Side-chain replacements in a minibinder against a Deinococcus response regulator

Target, a Deinococcus response regulator or one domain of it: MKHRPMQLLMVDDNSEDVELFQRLFEEIAPEIEFSSATSAAQVLTLIGAGNRRLPDLILLDLKMPATDGHDLLAYLKARPELKPLPVVILSASDHEDDVFRAYHGLASAYLIKPTTHQGCRAMVETLHGFWQHVSFPHIRN

Starting minibinder, 68 residues: QYLAAEYDGDVKRSVVDGLAWLVLRKMGVKFTDKQLDDAMKEVVGDDDDKEVKESLVEKVVEKVIKNN

Predicted complex (target, then binder):
């Protein structure tokens, strides 16, 4: 009967977006362990550390100058031990090519970043409600 | 603390492997898992527990390209 807190990793180099979503998750879903990474190196450090649990889900931005989010998605899905890890795109891009490429790359979902605080809040509320019914793969490192 | 090394810091072998993979993909280089693994063994070694310099990514990438 033990509850495991969901571990959420947001990968996004836009500090304003990370701070906004961190505050919203802290307010709406305080039981979720929110972490962030702003680069591929930070992601690889977090998932490669043998003494840390892997996140239950990754929210991944596609438009990061140093690392193409599509490439990072491909990396995660090319490694059998990481492939089961759900990756949800959270990006300002609504371009059909980005959406198609993400799903072809095995993204679990594609979320378009809302442009208002109220929109972002509504999205977090919806995700919180949905994730309460989700069973995560609990990948151990 | 899990930080991307902005300077040449010590990281796990797996970080060098992943960064090399991403660099090669960004460059459009075709390579196999074996080619990358061989380059990793030569440049970084096989010790998963030993931390190594992040700058070895460049040497691993060069080795993959030379051995391609």
């Amino acid at each position: 009967m033990k509850h495991r807190p969901m571990q959420l990793l947001m990968v996004d180099d836009n500090s304003e977006d990370v701070e906004l979503f961190q505050r919203l998750f802290e307010e709406i879903a305080p039981e979720i362990e929110f972490s962030s990474a702003t680069s591929a190196a930070q992601v690889l450090t977090l998932i490669g550390a043998g003494n840390r649990r892997l996140p239950d889900l990754i929210l991944l931005d596609l438009k990061m100058p140093a690392t193409d989010g599509h490439d990072l998605l491909a990396y995660l899905k090319a490694r059998p031990e990481l492939k089961p890890l759900p990756v949800v795109i959270l990006s300002a891009s609504d371009h059909e090519d980005d959406v198609f490429r993400a799903y072809h790359g095995l993204a679990s979902a594609y979320l378009i970043k809302p442009t208002t605080h109220q929109g972002c809040r509504a999205m977090v509320e919806t995700l919180h409600g949905f994730w309460q019914h989700v069973s995560f793969p609990h990948i151990r490192n | 603390q899990y930080l991307a090394a902005e300077y040449d810091g010590d990281v796990k072998r797996s970080v060098v492997d992943g960064l090399a993979w991403l660099v090669l993909r960004k460059m459009g280089v075709k390579f196999t898992d074996k080619q990358l693994d061989d380059a990793m063994k030569e440049v970084v070694g096989d010790d998963d527990d030993k931390e190594v310099k992040e700058s070895l990514v460049e040497k691993v990438v060069e080795k993959v390209i030379k051995n391609n």

The site comprised the target's helical residues A40, A41, L44, T45, H70, D71, L72, A74, Y75 and A78, and its loop residues G48, A49, A66, T67 and R79. The binder's first helix lay against this largely nonpolar surface, with salt bridges from binder D17 to target R79 and from binder R25 to target D71.

All structures and outcomes here were computed, and none was measured. Each mutant was made from, and compared with, the best design so far, called the incumbent. Replacements always refer to the binder.

1. Y2F/L19V changed a loop tyrosine with no lasting target contact and a first-helix leucine that rested on target A40, A41 and L44. The modelled interface deteriorated, and no reliable pose emerged. Valine is shorter and less suited to helices, which may explain the loss, though Y2F was not tested separately.

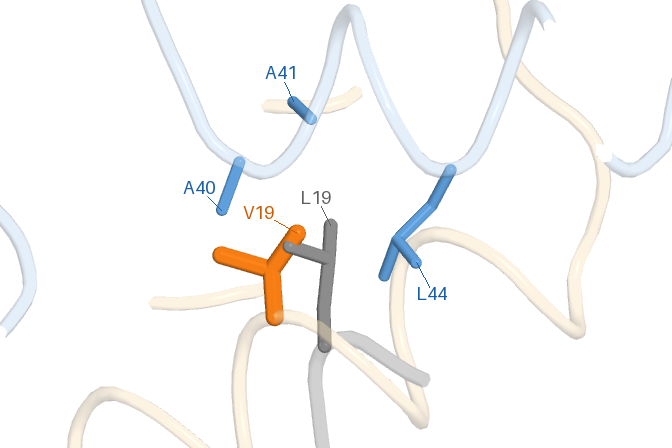
L19V beside target A40, A41 and L44, with the old side chain in gray, the new one in orange and target residues in blue. These views use one predicted model apiece and draw its polar contacts as dashes; a bond that most other predictions lack is treated as absent in the text.

2. W21F replaced a first-helix tryptophan lying against target A74 and Y75. The predicted gain was large, and this mutant became the incumbent. Phenylalanine kept those contacts and added target A78. Binder D17 gained a hydrogen bond to target Y75 and binder D33 a salt bridge to target R79, while binder L19 left target A40. The smaller ring probably let neighboring side chains settle closer.

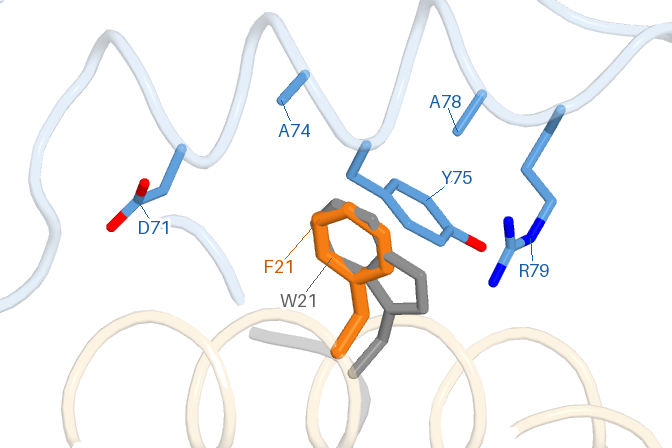
W21F with target A74, Y75 and A78.

3. V15I enlarged a first-helix valine that touched target L44. The predicted effect was negative. Isoleucine reached target T45 as well, so the contacts do not explain the loss.

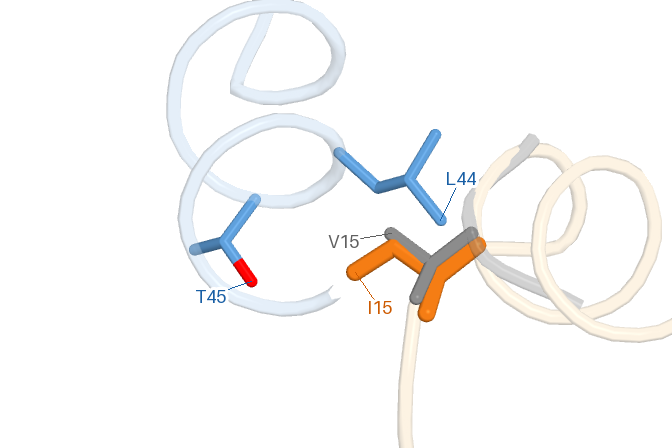
V15I with target L44 and T45.

4. V15A/L22F shortened the same valine and enlarged a first-helix leucine that sat against target T67 and D71. The modelled interface deteriorated sharply, leaving no trustworthy pose. Alanine may have left a gap over target L44, or the rigid ring may have crowded its surroundings.

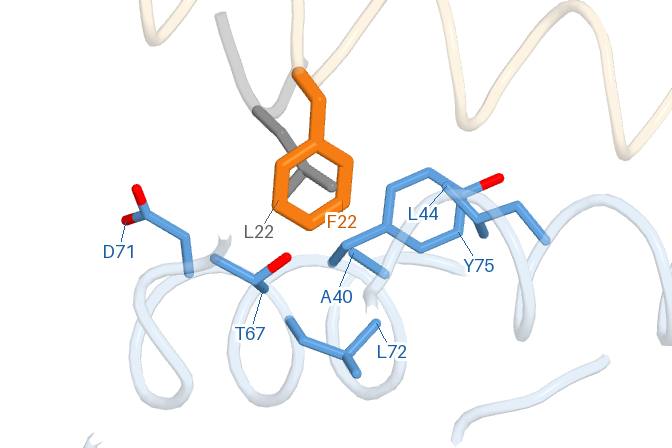
L22F among target T67, D71, L72 and Y75.

5. G18L/L19P altered a glycine that grazed target L44 and Y75 and the adjacent leucine, which contacted target A41 and L44. A large predicted loss followed, and the binder could not be placed reliably. Proline disrupts helical hydrogen bonding, and leucine needs much more room than glycine, so either could have been responsible.

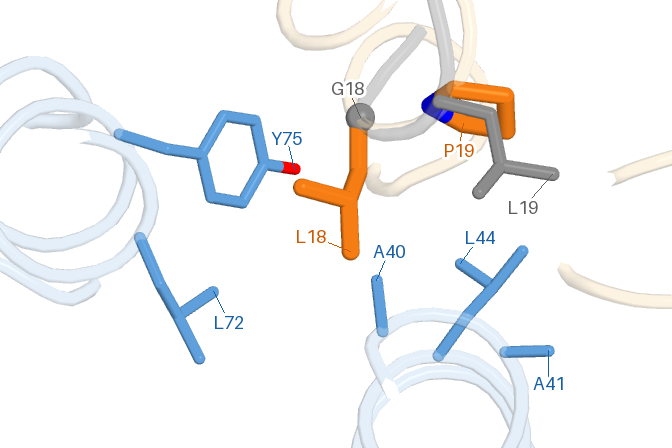
G18L/L19P with target A40, A41, L44 and Y75.

6. K12E/E58N changed a loop lysine that brushed target G48 and G50, and a third-helix glutamate with no persistent target contact. The modelled interface improved, and both replacements entered the incumbent. E12 lay against target G48 and hydrogen-bonded to the backbone of target A49, while binder L22 gained contact with target L72. N58 stayed clear of the target. A carboxylate can accept a hydrogen bond from a backbone amide, which lysine cannot, making K12E the likelier contributor.

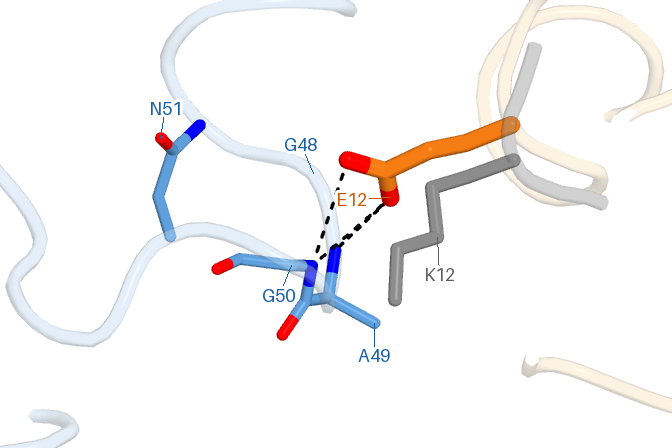
K12E beside target G48, A49 and G50.

7. E12Y/L19P replaced the glutamate bound to the target's G48–A49 loop and the leucine on target A41 and L44. The predicted effect was strongly negative. The pose shifted, Y12 made no lasting contact, and P19 retained only target L44. Binder V15, L22 and D33 lost their contacts with target L44, L72 and R79 respectively, and binder R13 approached the like-charged R79. A distorted helix and a lost loop anchor were both plausible causes.

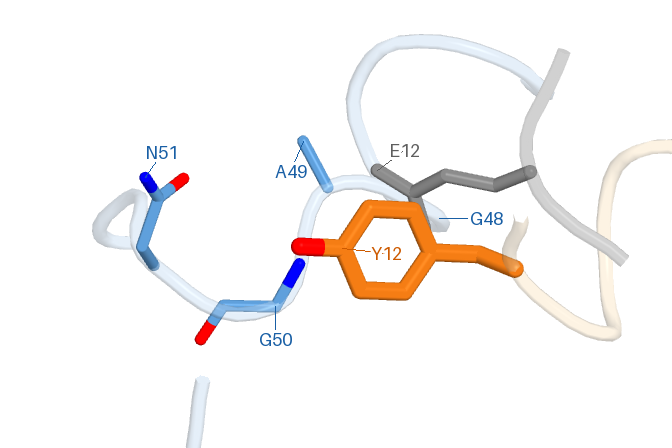
E12Y beside target G48 and A49.

8. F21W restored tryptophan where phenylalanine touched target A74, Y75 and A78. The result was a predicted loss. Contact with A78 disappeared, as did the binder's D17 hydrogen bond to target Y75 and D33 salt bridge to target R79. Binder V15 and L19 picked up target T45 and A40, apparently without compensating. This reversal of mutant 2 again suggested that the larger ring fitted less well.

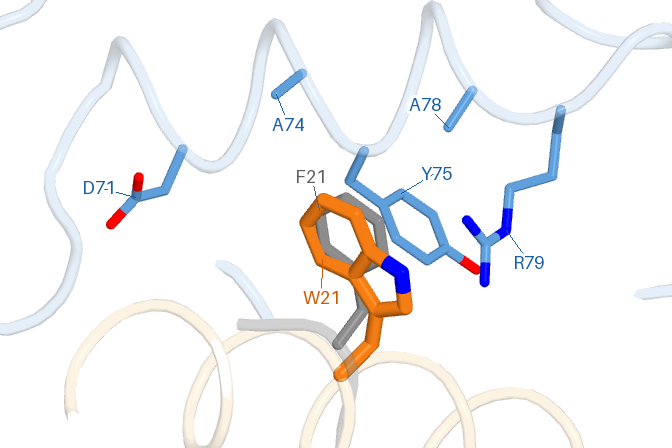
F21W with target A74, Y75 and A78.

9. R25N/K26I replaced the first-helix arginine that lay against target D71 and paired with its charge, plus a lysine that skimmed target A66 and D71. The modelled interface deteriorated greatly, with no dependable pose. Removing two positive charges beside an aspartate was the likely cause, though their shares could not be separated.

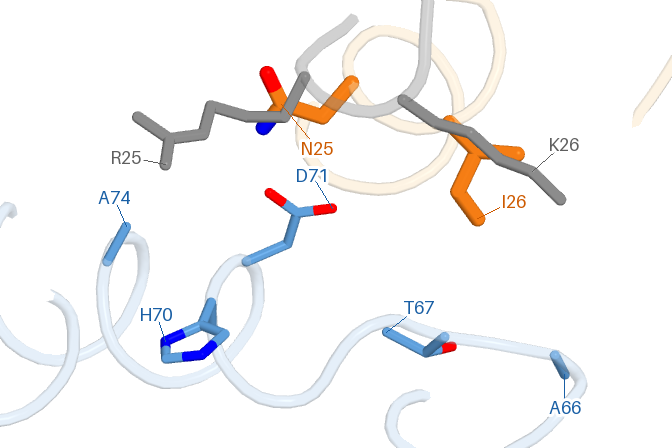
R25N/K26I with target A66, T67 and D71.

10. V15I/K26G changed the valine on target L44 and the lysine loosely adjoining target A66 and D71. The predicted effect was negative. I15 still touched L44, and G26 only grazed D71. Since V15I alone had been unfavorable in mutant 3, the result said little about the lysine.

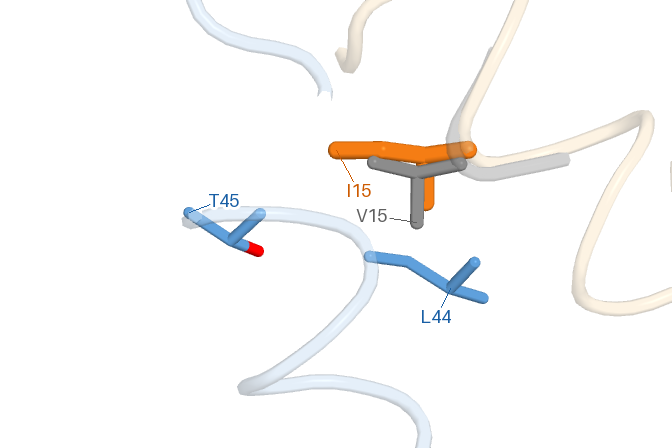
V15I near target L44 and T45.

11. F21L put an aliphatic side chain in place of the ring on target A74, Y75 and A78. This single replacement brought a large predicted loss and no credible pose. Leucine is also hydrophobic, so the position probably needed the broad, flat face of an aromatic ring.

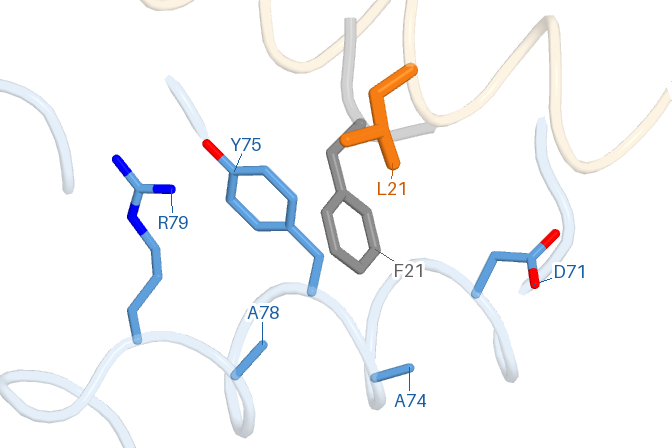
F21L with target A74, Y75 and A78.

12. L36G removed a second-helix side chain that only brushed target R79. The modelled interface deteriorated. G36 made no lasting target contact, and binder F21 lost target A78. Glycine may have loosened the second helix and its support for the first.

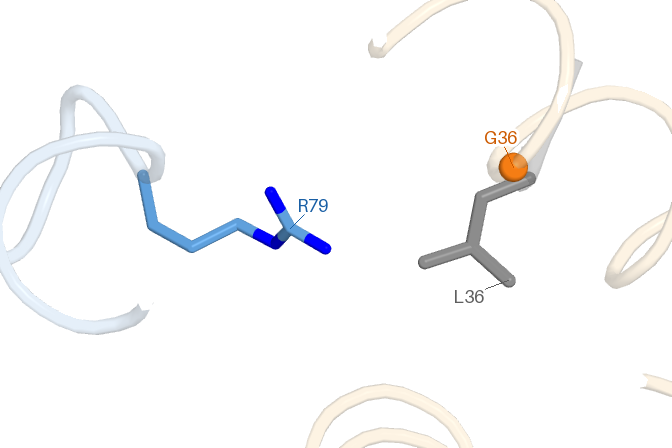
L36G near target R79.

13. E12N/R25H changed the glutamate hydrogen-bonded to target A49 and the arginine paired with target D71. The predicted loss was large. N12 let go of the loop, while H25 touched target D71 and A74 and offered D71 a hydrogen bond in place of the salt bridge. Binder V15 gained target T45, but the binder's D17 lost its hydrogen bond to target Y75 and its L22 left target T67. Shorter, largely neutral side chains seemed poor substitutes for the two charged ones.

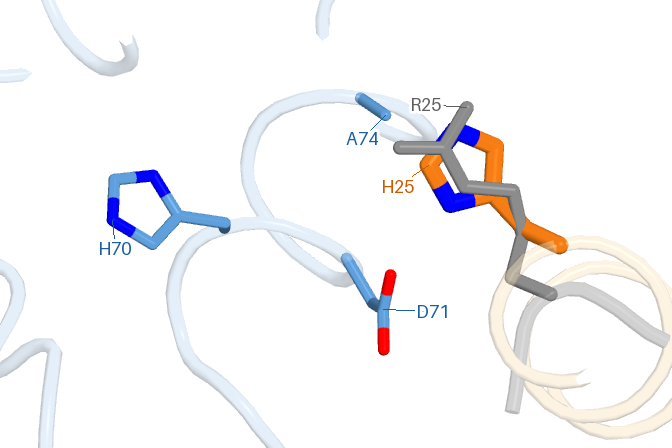
R25H with target H70, D71 and A74.

14. E12K/F21W returned two starting residues, replacing the glutamate at target G48 and A49 and the phenylalanine on target A74, Y75 and A78. The predicted effect was strongly negative. K12 had no stable contact, and W21 repeated the contact losses of mutant 8. Binder L22 also left target T67, while binder L19 regained target A40. Because F21W alone had cost less on the same incumbent, glutamate at position 12 appeared to matter in its own right.

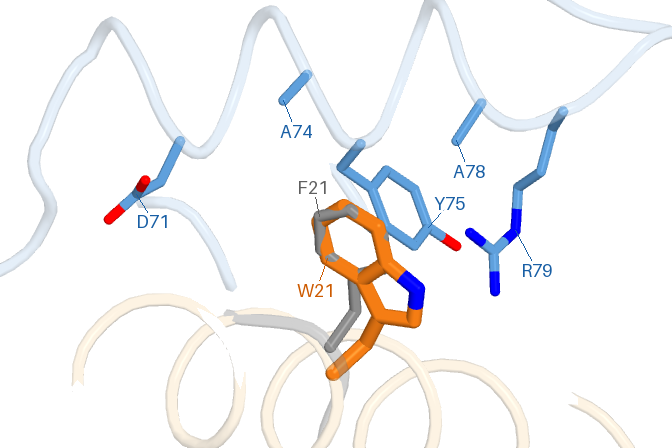
F21W near target A74, Y75, A78 and R79.

15. D17E/F21Y lengthened the first-helix aspartate bonded to target Y75 and R79, and added a hydroxyl to the ring on target A74, Y75 and A78. The modelled interface deteriorated severely. E17 only grazed its former partners, and Y21 lost A78. Binder L19 gained target A40, but binder L22 and D33 lost target T67 and R79 respectively. The extra length may have spoiled the polar geometry, or the hydroxyl may have suited the alanine-lined patch poorly.

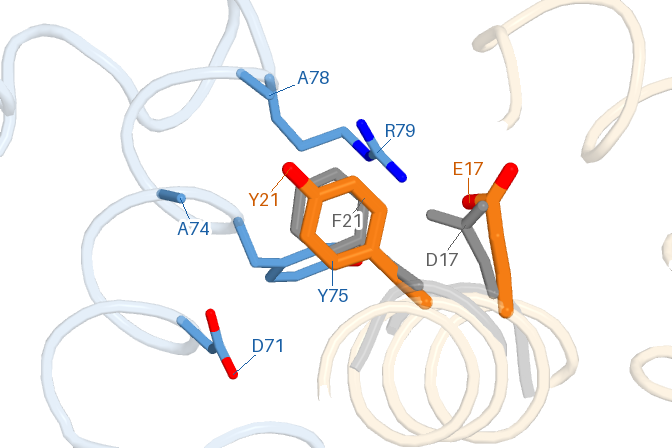
D17E/F21Y with target A74, Y75, A78 and R79.

16. L3Y/D33M changed a loop leucine with no regular target contact and the second-helix aspartate paired with target R79. The predicted effect was positive, and both replacements were carried forward. Y3 remained off the target, whereas M33 lay against target A78 and R79. Binder D37 took over the salt bridge to R79, and binder D17 now also rested on target Y75, although binder F21 lost A78. Methionine probably added nonpolar coverage while the charge pairing survived, but it was not tested alone.

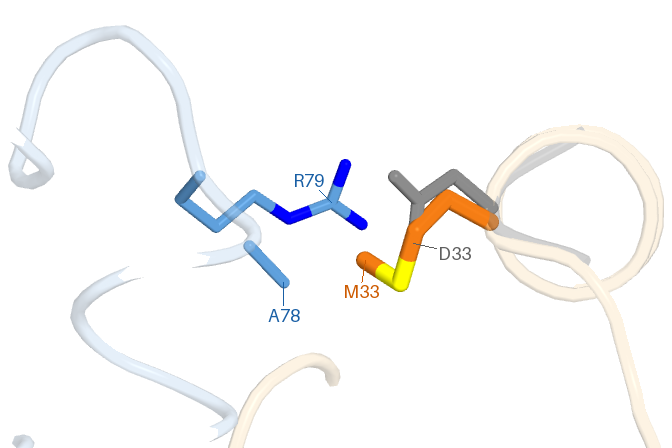
D33M with target A78 and R79.

17. S14N/D17W replaced a first-helix serine that skimmed target G48, A49 and Y75, and the aspartate bonded to target Y75 and R79. A large predicted loss resulted. N14 grazed Y75 and R79, and W17 lay against both without the former polar bonds. Binder F21 and R25 gained target A78 and A74 respectively, but binder E12 lost target G48 and binder M33 lost both its contacts. Bulk apparently could not stand in for the carboxylate, though S14N may have contributed.

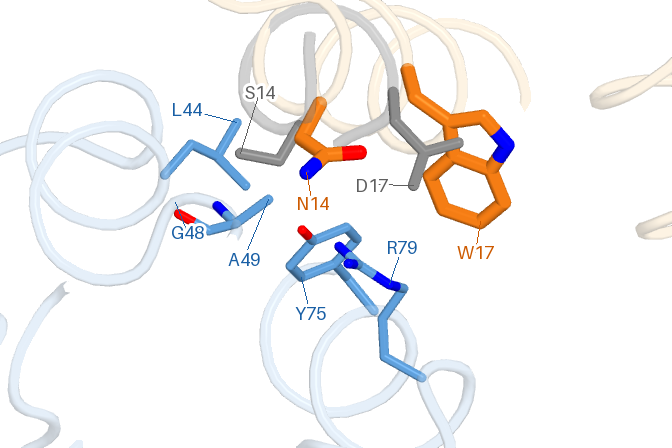
S14N/D17W with target G48, A49, Y75 and R79.

The overall best was mutant 16, carrying L3Y/K12E/W21F/D33M/E58N. Its interface was predicted with confidence and represented a large modelled gain over the start.

Final sequence: QYYAAEYDGDVERSVVDGLAFLVLRKMGVKFTMKQLDDAMKEVVGDDDDKEVKESLVNKVVEKVIKNN

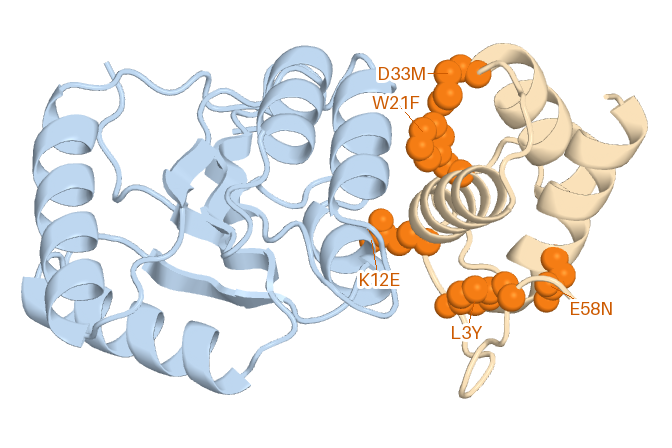
The final complex, with the target in pale blue, the binder in pale orange and side chains that differ from the start as orange spheres.

For this target, the predictions favored a binder helix with a closely fitted nonpolar face: V15 on target L44, L19 on target A41 and L44, L22 on target T67, D71 and L72, and F21 on target A74 and Y75. The clearest preference was at position 21, where phenylalanine outperformed both tryptophan and leucine in single replacements.

Around that face, they favored charged side chains of suitable length: binder E12 at the backbone of target A49, binder D17 at target Y75 and R79, and binder R25 at target D71. The second helix did best with M33 over target A78 and R79 and with D37 paired to R79. Most of these preferences rested on paired replacements and were therefore less certain.

The predictions argued against isoleucine at binder position 15 and glycine at 36 and, more tentatively, against proline in the contact helix, added bulk at 17, 18 or 22, and giving up the charges at 12, 17 or 25.